Interviewer: The target is a bacterial UDP binding domain-containing protein: PKIALMGLAFKPNIDDLRESPAKYIVNKVLQNDNNGDYFIVEPNIEEHNVFKLTNYKEAIEKADIIVYLVAHMEFKELKIDADKIVLDFCGI

The starting nanobody, numbered sequentially like the target, is: QVQLQESGGGLVQAGGSLRLSCAASGNIDRIYDEGWYRQAPGKERELVASILFGIATNYADSVKGRFTISRDNAKNTVYLQMNSLKPEDTAVYYCAARVLDLSGHRVSADDSTIYWGQGTQVTVSS

Designer: All structures and effects on binding discussed here are computed by a model, not measured.

Interviewer: The first round puts T57M/N58G/G104E into the binder. What happens?

Designer: It comes out behind the starting design in the prediction. Binder N58 originally rests against target N32, while the other two positions only graze the target. The variant has no reliable modelled pose, so losing the N58 side chain is just one possible cause.

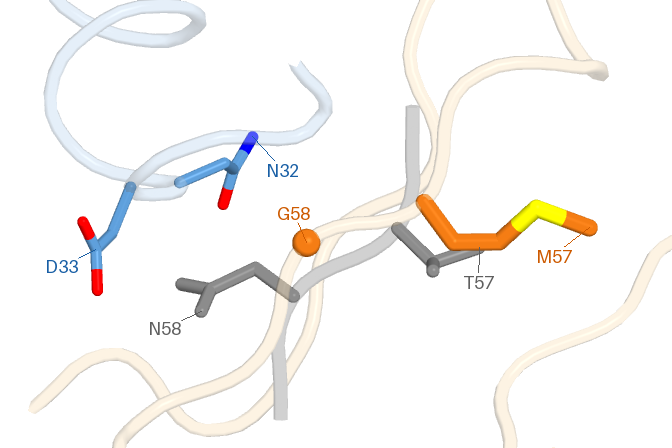
T57M/N58G near target N32 and D33, with old side chains gray, new ones orange and target residues blue. The close-ups each come from a single predicted structure, whose polar contacts are dashed; the text follows the consensus of the predictions, so the two can differ.

Interviewer: What about Y32S/D33L/R106S?

Designer: That underperforms in silico, with no dependable pose. In the baseline, binder Y32 lies against target I25, and binder R106 forms a salt bridge with target D16 and a hydrogen bond to the R18 backbone. Serines are probably too short to replace those contacts.

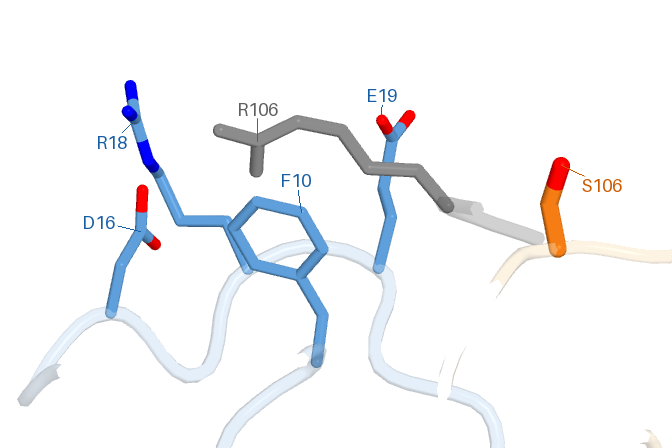
R106S laid onto the earlier pose, with target F10, D16, R18 and E19.

Interviewer: And Y32F/D33N?

Designer: The pair is predicted to impair binding. It removes a hydroxyl from the ring on target I25 and a negative charge near target K28. The model cannot place this variant with confidence, leaving the cause unclear.

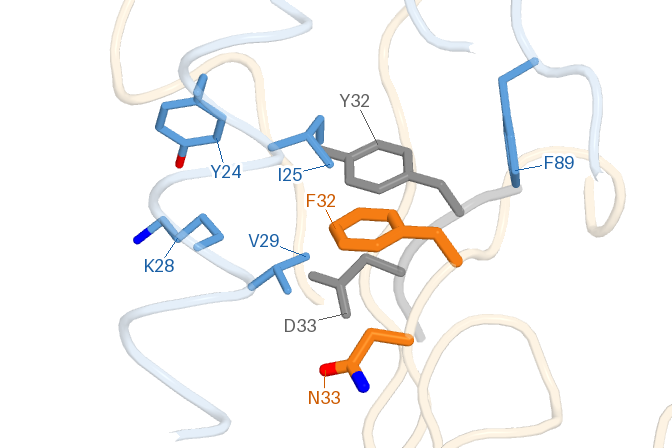
Y32F/D33N with target Y24, I25, K28, V29 and F89.

Interviewer: How does R98Q fare alone?

Designer: It is computed to be unfavorable. Binder R98, in CDR3, sits near another positive charge, target K28. Glutamine should remove that repulsion, yet no convincing pose emerges, so neutralizing the position this way is apparently not enough.

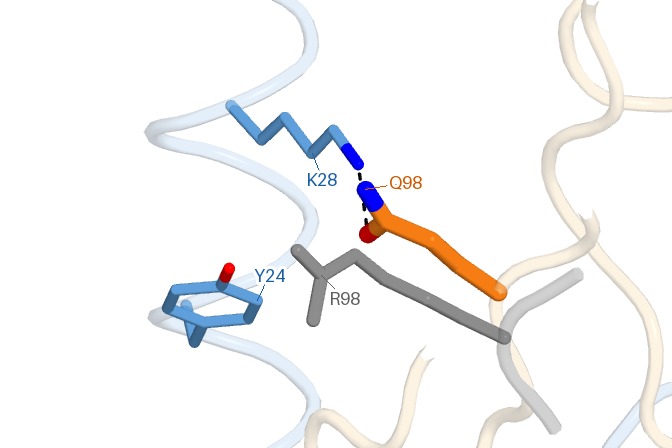
R98Q beside target Y24 and K28.

Interviewer: What does R98D/L100M do?

Designer: It is predicted to improve binding and becomes the baseline. Binder D98 turns the repulsion into a salt bridge with target K28. Where leucine met target I25, the flexible M100 also reaches P21 and Y24. Complementary charge and broader packing could both contribute, though their shares cannot be separated.

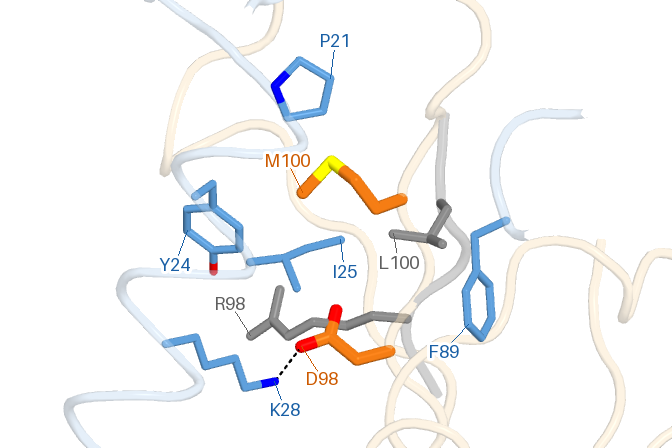
R98D/L100M with target P21, Y24, I25, K28 and F89.

Interviewer: Next is A56L/N58H/V107Y.

Designer: This comes out ahead in the prediction, and all three mutations carry forward. Binder L56 reaches target I3, V29 and N34, where alanine only brushed I3. Binder Y107 keeps the backbone hydrogen bond to target E19 and spreads from P21 onto E19, S20 and Y24. The added coverage plausibly outweighs the hydrogen bond that position 58 loses to the target N32 backbone.

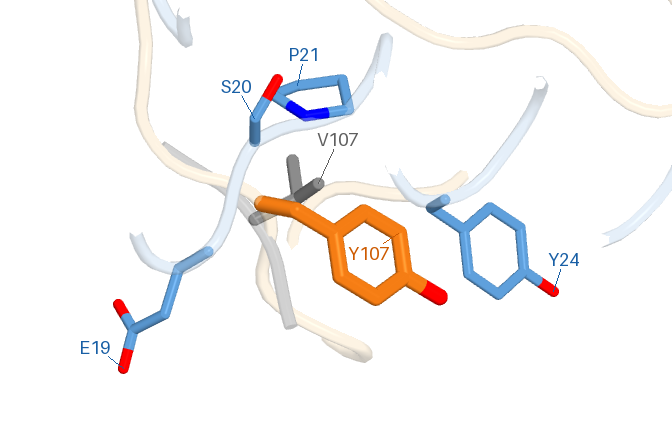
V107Y with target E19, S20, P21 and Y24.

Interviewer: What comes of H105F?

Designer: It is predicted to destabilize the complex. Either ring only skims target F10, but neighboring contacts change: binder R106 loses its hydrogen bond to the target R18 backbone, and binder Y107 leaves target Y24. The cost may therefore be indirect.

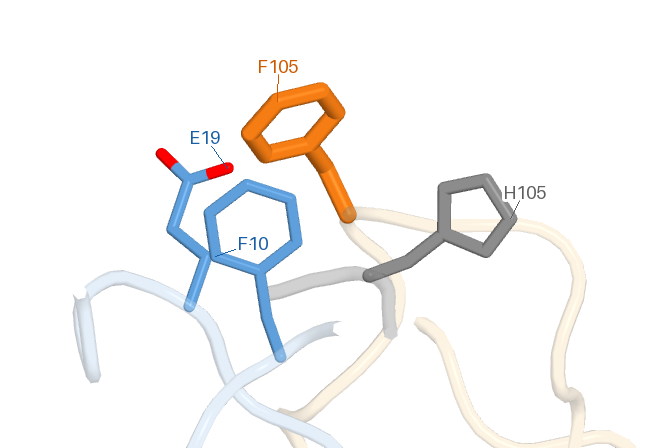
H105F near target F10 and E19, with the old binder laid onto the new pose.

Interviewer: And R30L/L102P?

Designer: The prediction puts it behind the baseline. Binder position 30 is peripheral either way, but L102 covers target P21, I25, L69, F89 and C90, whereas proline hardly reaches F89. Uncovering that hydrophobic patch is a likely cost, and proline may also constrain CDR3.

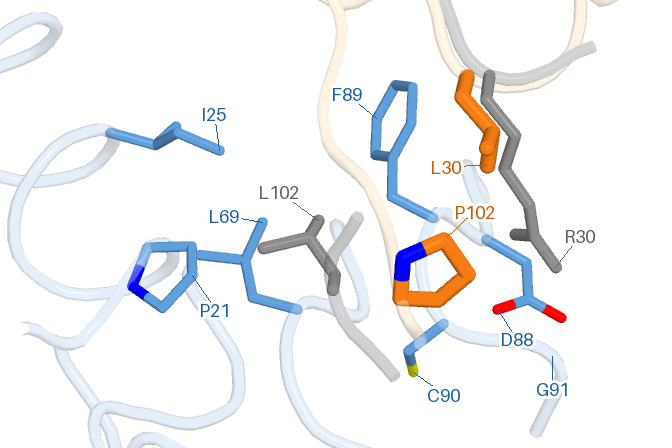
R30L/L102P with target P21, I25, L69, D88, F89 and C90.

Interviewer: How about D29F/M100L/Y107V?

Designer: It underperforms in silico. Binder position 29 makes no lasting contact before or after, and L100 trades target Y24 for F89. Binder V107 retains neither the tyrosine's packing nor its backbone bond to target E19, suggesting that the large ring helps seat this loop.

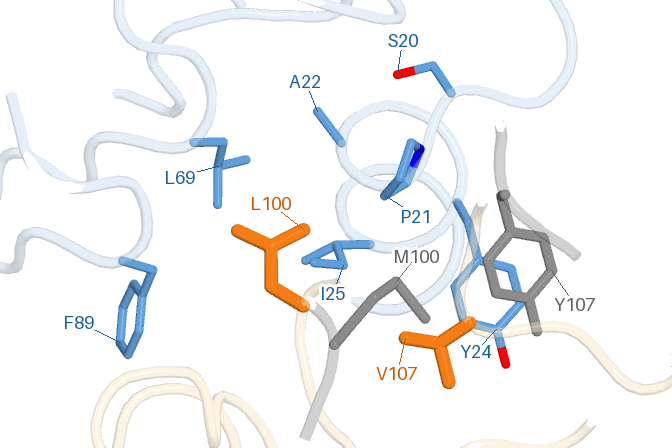
M100L/Y107V with target S20, P21, Y24, I25 and F89.

Interviewer: What happens with L52D?

Designer: It is computed to be favorable and joins the baseline. Leucine at this CDR2 position lay against target K28 and V29, while aspartate hydrogen-bonds to target N32. Elsewhere, binder H58 settles against N32, and binder R106 adds a salt bridge to target E19. A polar partner seems to suit this end of the target helix.

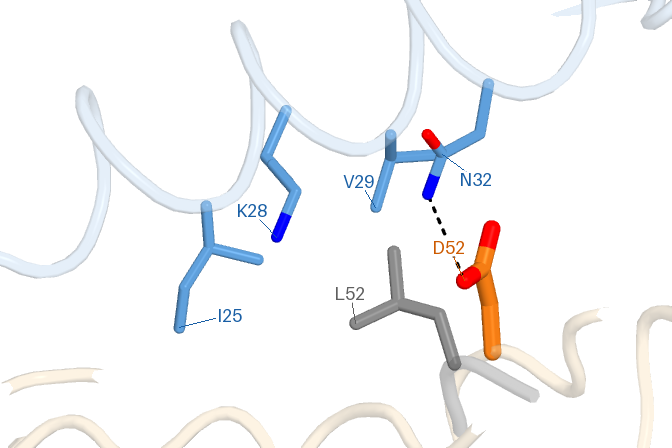
L52D with target I25, K28, V29 and N32.

Interviewer: The next round brings I28T/Y32F/H105F.

Designer: That comes out far behind in the prediction. Binder F32 adds target Y24, V29 and F89 to the tyrosine's I25 and K28, while binder T28 and F105 make no persistent contact. Binder I55, M100 and L102 each lose some packing, but these mixed changes do not readily explain so large a drop.

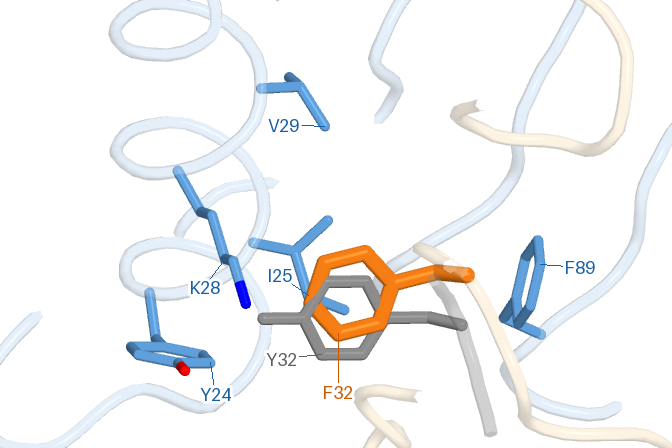
Y32F with target Y24, I25, K28, V29 and F89.

Interviewer: And Y32F/D33S/H105F?

Designer: This set outperforms the baseline in silico and replaces it. Binder F32 adds target Y24 to I25 and K28, and binder F105 stays peripheral. Binder S33 hydrogen-bonds to target N32, which the aspartate only grazed, and binder L47 and S50 close in on that asparagine too. Y32F/H105F also appeared in the previous round, so the difference lies in adding D33S, omitting I28T, or both.

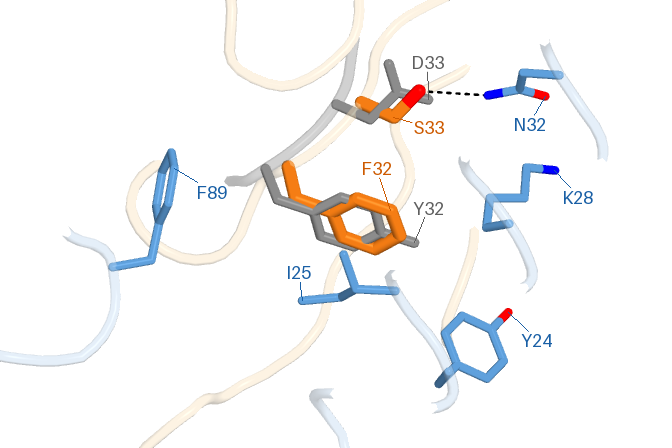
Y32F/D33S with target Y24, I25, K28, N32 and F89.

Interviewer: What does D52L/M100L/Y107V give?

Designer: It is predicted to impair binding severely, and no trustworthy pose results. These reversions remove the aspartate bonded to target N32, along with the methionine and tyrosine covering target P21 and Y24. Weakening both regions together may be the problem.

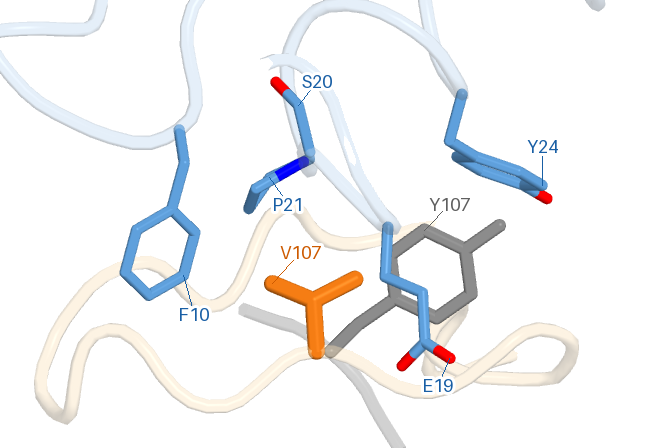
Y107V with target F10, E19, S20, P21 and Y24.

Interviewer: How does F53I do by itself?

Designer: It is computed to be strongly unfavorable. Binder F53 spans target L5, I25, V29, V67 and F89, of which isoleucine keeps only V29 and F89. Binder S33, L47 and S50 also lose target N32. Being hydrophobic is apparently insufficient here, as the site seems to need the ring's reach and flat shape.

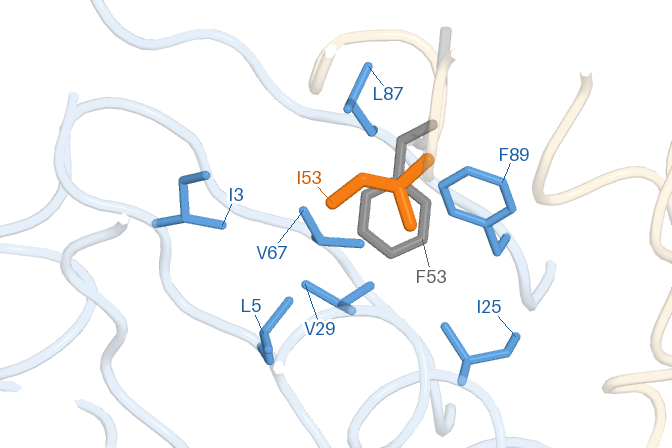
F53I with target L5, I25, V29, V67 and F89.

Interviewer: What about F32L/S33N/L56N?

Designer: It underperforms by a wide margin in silico. The binder gives up its ring on target Y24, I25 and K28, enlarges the serine bonded to target N32, and turns polar beside target I3. Any of these could matter, and there is no reliable pose to distinguish them.

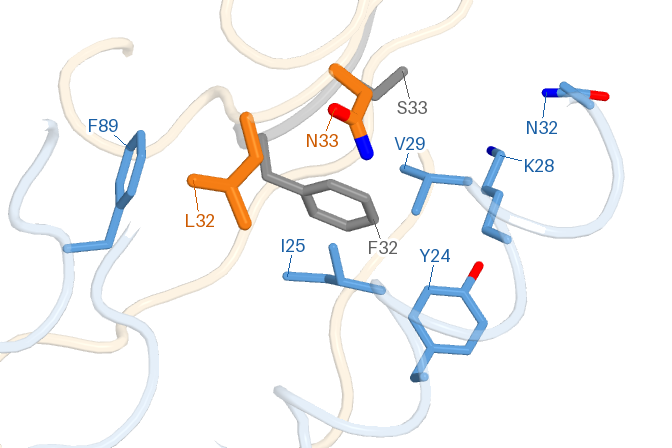
F32L/S33N with target Y24, I25, K28 and N32.

Interviewer: And F53L/F105L/Y107K?

Designer: The combination is predicted to destabilize the complex greatly. Binder L53 loses target L5 and I25, while position 105 remains marginal. Binder K107 keeps the backbone bond to target E19 but retains packing only with Y24. Losing the rings at 53 and 107 probably leaves both surfaces less well covered.

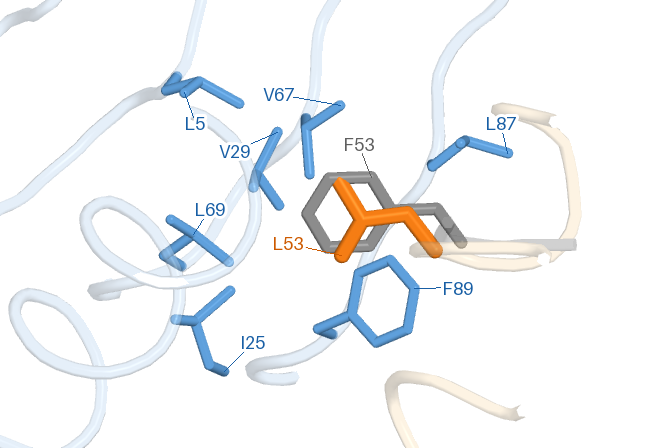
F53L with target L5, I25, V29, V67 and F89.

Interviewer: How does F32Y/L56H/L102F turn out?

Designer: It falls far behind in the prediction. Binder F102 meets target F89 and C90 but loses P21, A22, I25 and L69, perhaps because the ring cannot fit where leucine did. Binder Y32 shifts from target Y24 and K28 toward V29 and F89. Although binder H56 gains a hydrogen bond to target D37, binder S33, L47 and S50 all release target N32.

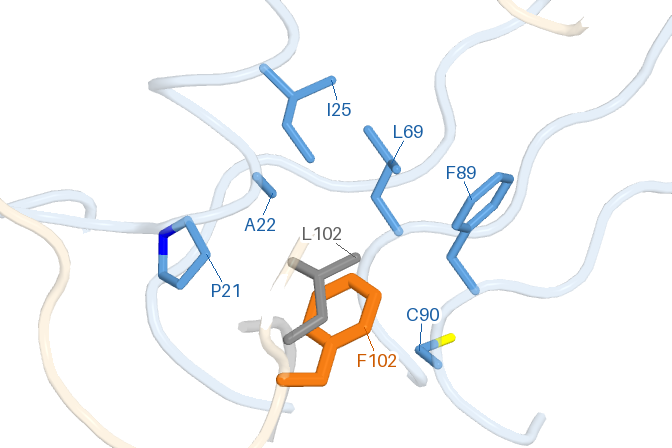
L102F with target P21, A22, I25, L69, F89 and C90.

Interviewer: What follows from F53L/L56F/Y107V?

Designer: Binding is predicted to be sharply impaired, with no credible pose. The mutations shrink two broadly packed binder side chains and add bulk beside target I3. A poorer fit is plausible, but no single mutation can be blamed.

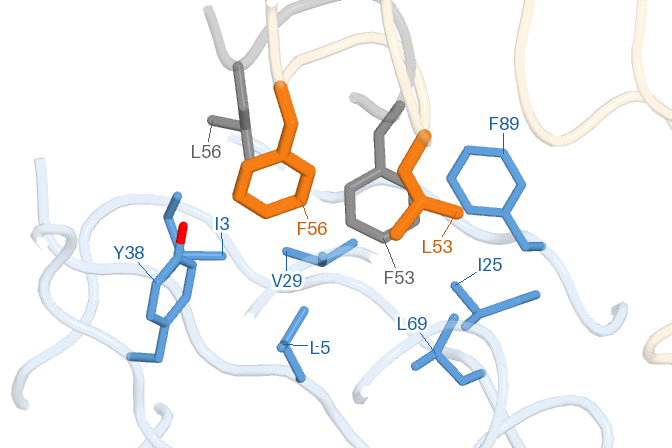
F53L/L56F with target I3, L5, I25, V29, Y38 and F89.

Interviewer: And L56I/Y107G?

Designer: That is computed to be highly unfavorable. Binder I56 keeps target I3 and adds P1, but binder G107 loses the backbone bond to target E19 and all the tyrosine's packing, merely brushing target F10. Several contacts with target N32 go as well. Glycine may leave the loop too flexible to stay seated.

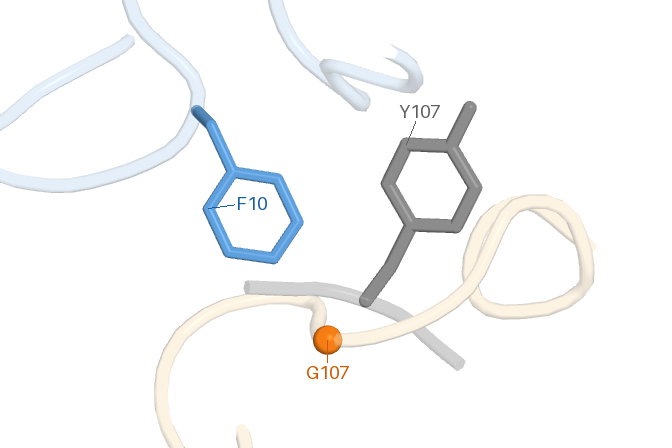
Y107G near target F10, with the old binder laid onto the new pose.

Interviewer: Which design is best overall?

Designer: The one carrying Y32F/D33S/L52D/A56L/N58H/R98D/L100M/H105F/V107Y. It comes out far ahead of the start in the prediction, with a confidently modelled interface.

Its sequence is: QVQLQESGGGLVQAGGSLRLSCAASGNIDRIFSEGWYRQAPGKERELVASIDFGILTHYADSVKGRFTISRDNAKNTVYLQMNSLKPEDTAVYYCAADVMDLSGFRYSADDSTIYWGQGTQVTVSS

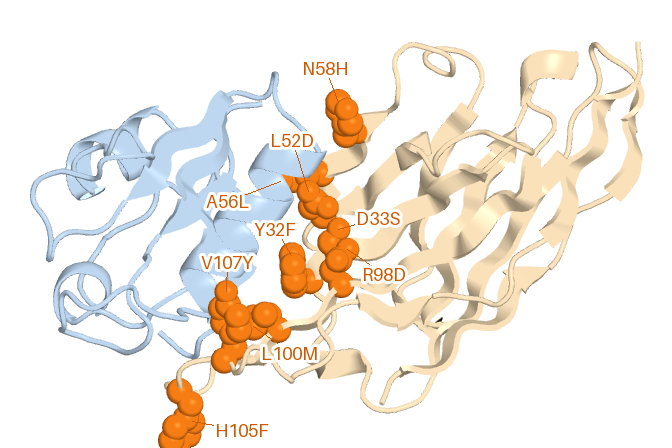
The final complex, with the target pale blue, the binder pale orange and side chains that differ from the start as orange spheres.

Interviewer: So what does this target want from a binder?

Designer: The predictions favor a closely fitted hydrophobic center over target I25, V29 and F89. That means phenylalanine at binder position 53, leucine at 102, and support from F32, I55, L56 and M100. They also favor tyrosine at binder 107, lying across target P21 and Y24 while its backbone pairs with E19.

Around that center, they favor matched polar groups: binder D98 opposite target K28, binder R106 against target D16 and E19, and binder S33, D52 and H58 hydrogen-bonding to target N32. Single mutations support binder F53 and D52, while the other preferences rest on grouped mutations and modelled contacts.

The predictions argue against replacing the ring at binder 53 with an aliphatic side chain, shrinking 106 or 107, or putting proline or phenylalanine at 102. New contacts alone are a poor guide, since several variants gain some, lose their hold around target N32, and are computed to be much less favorable.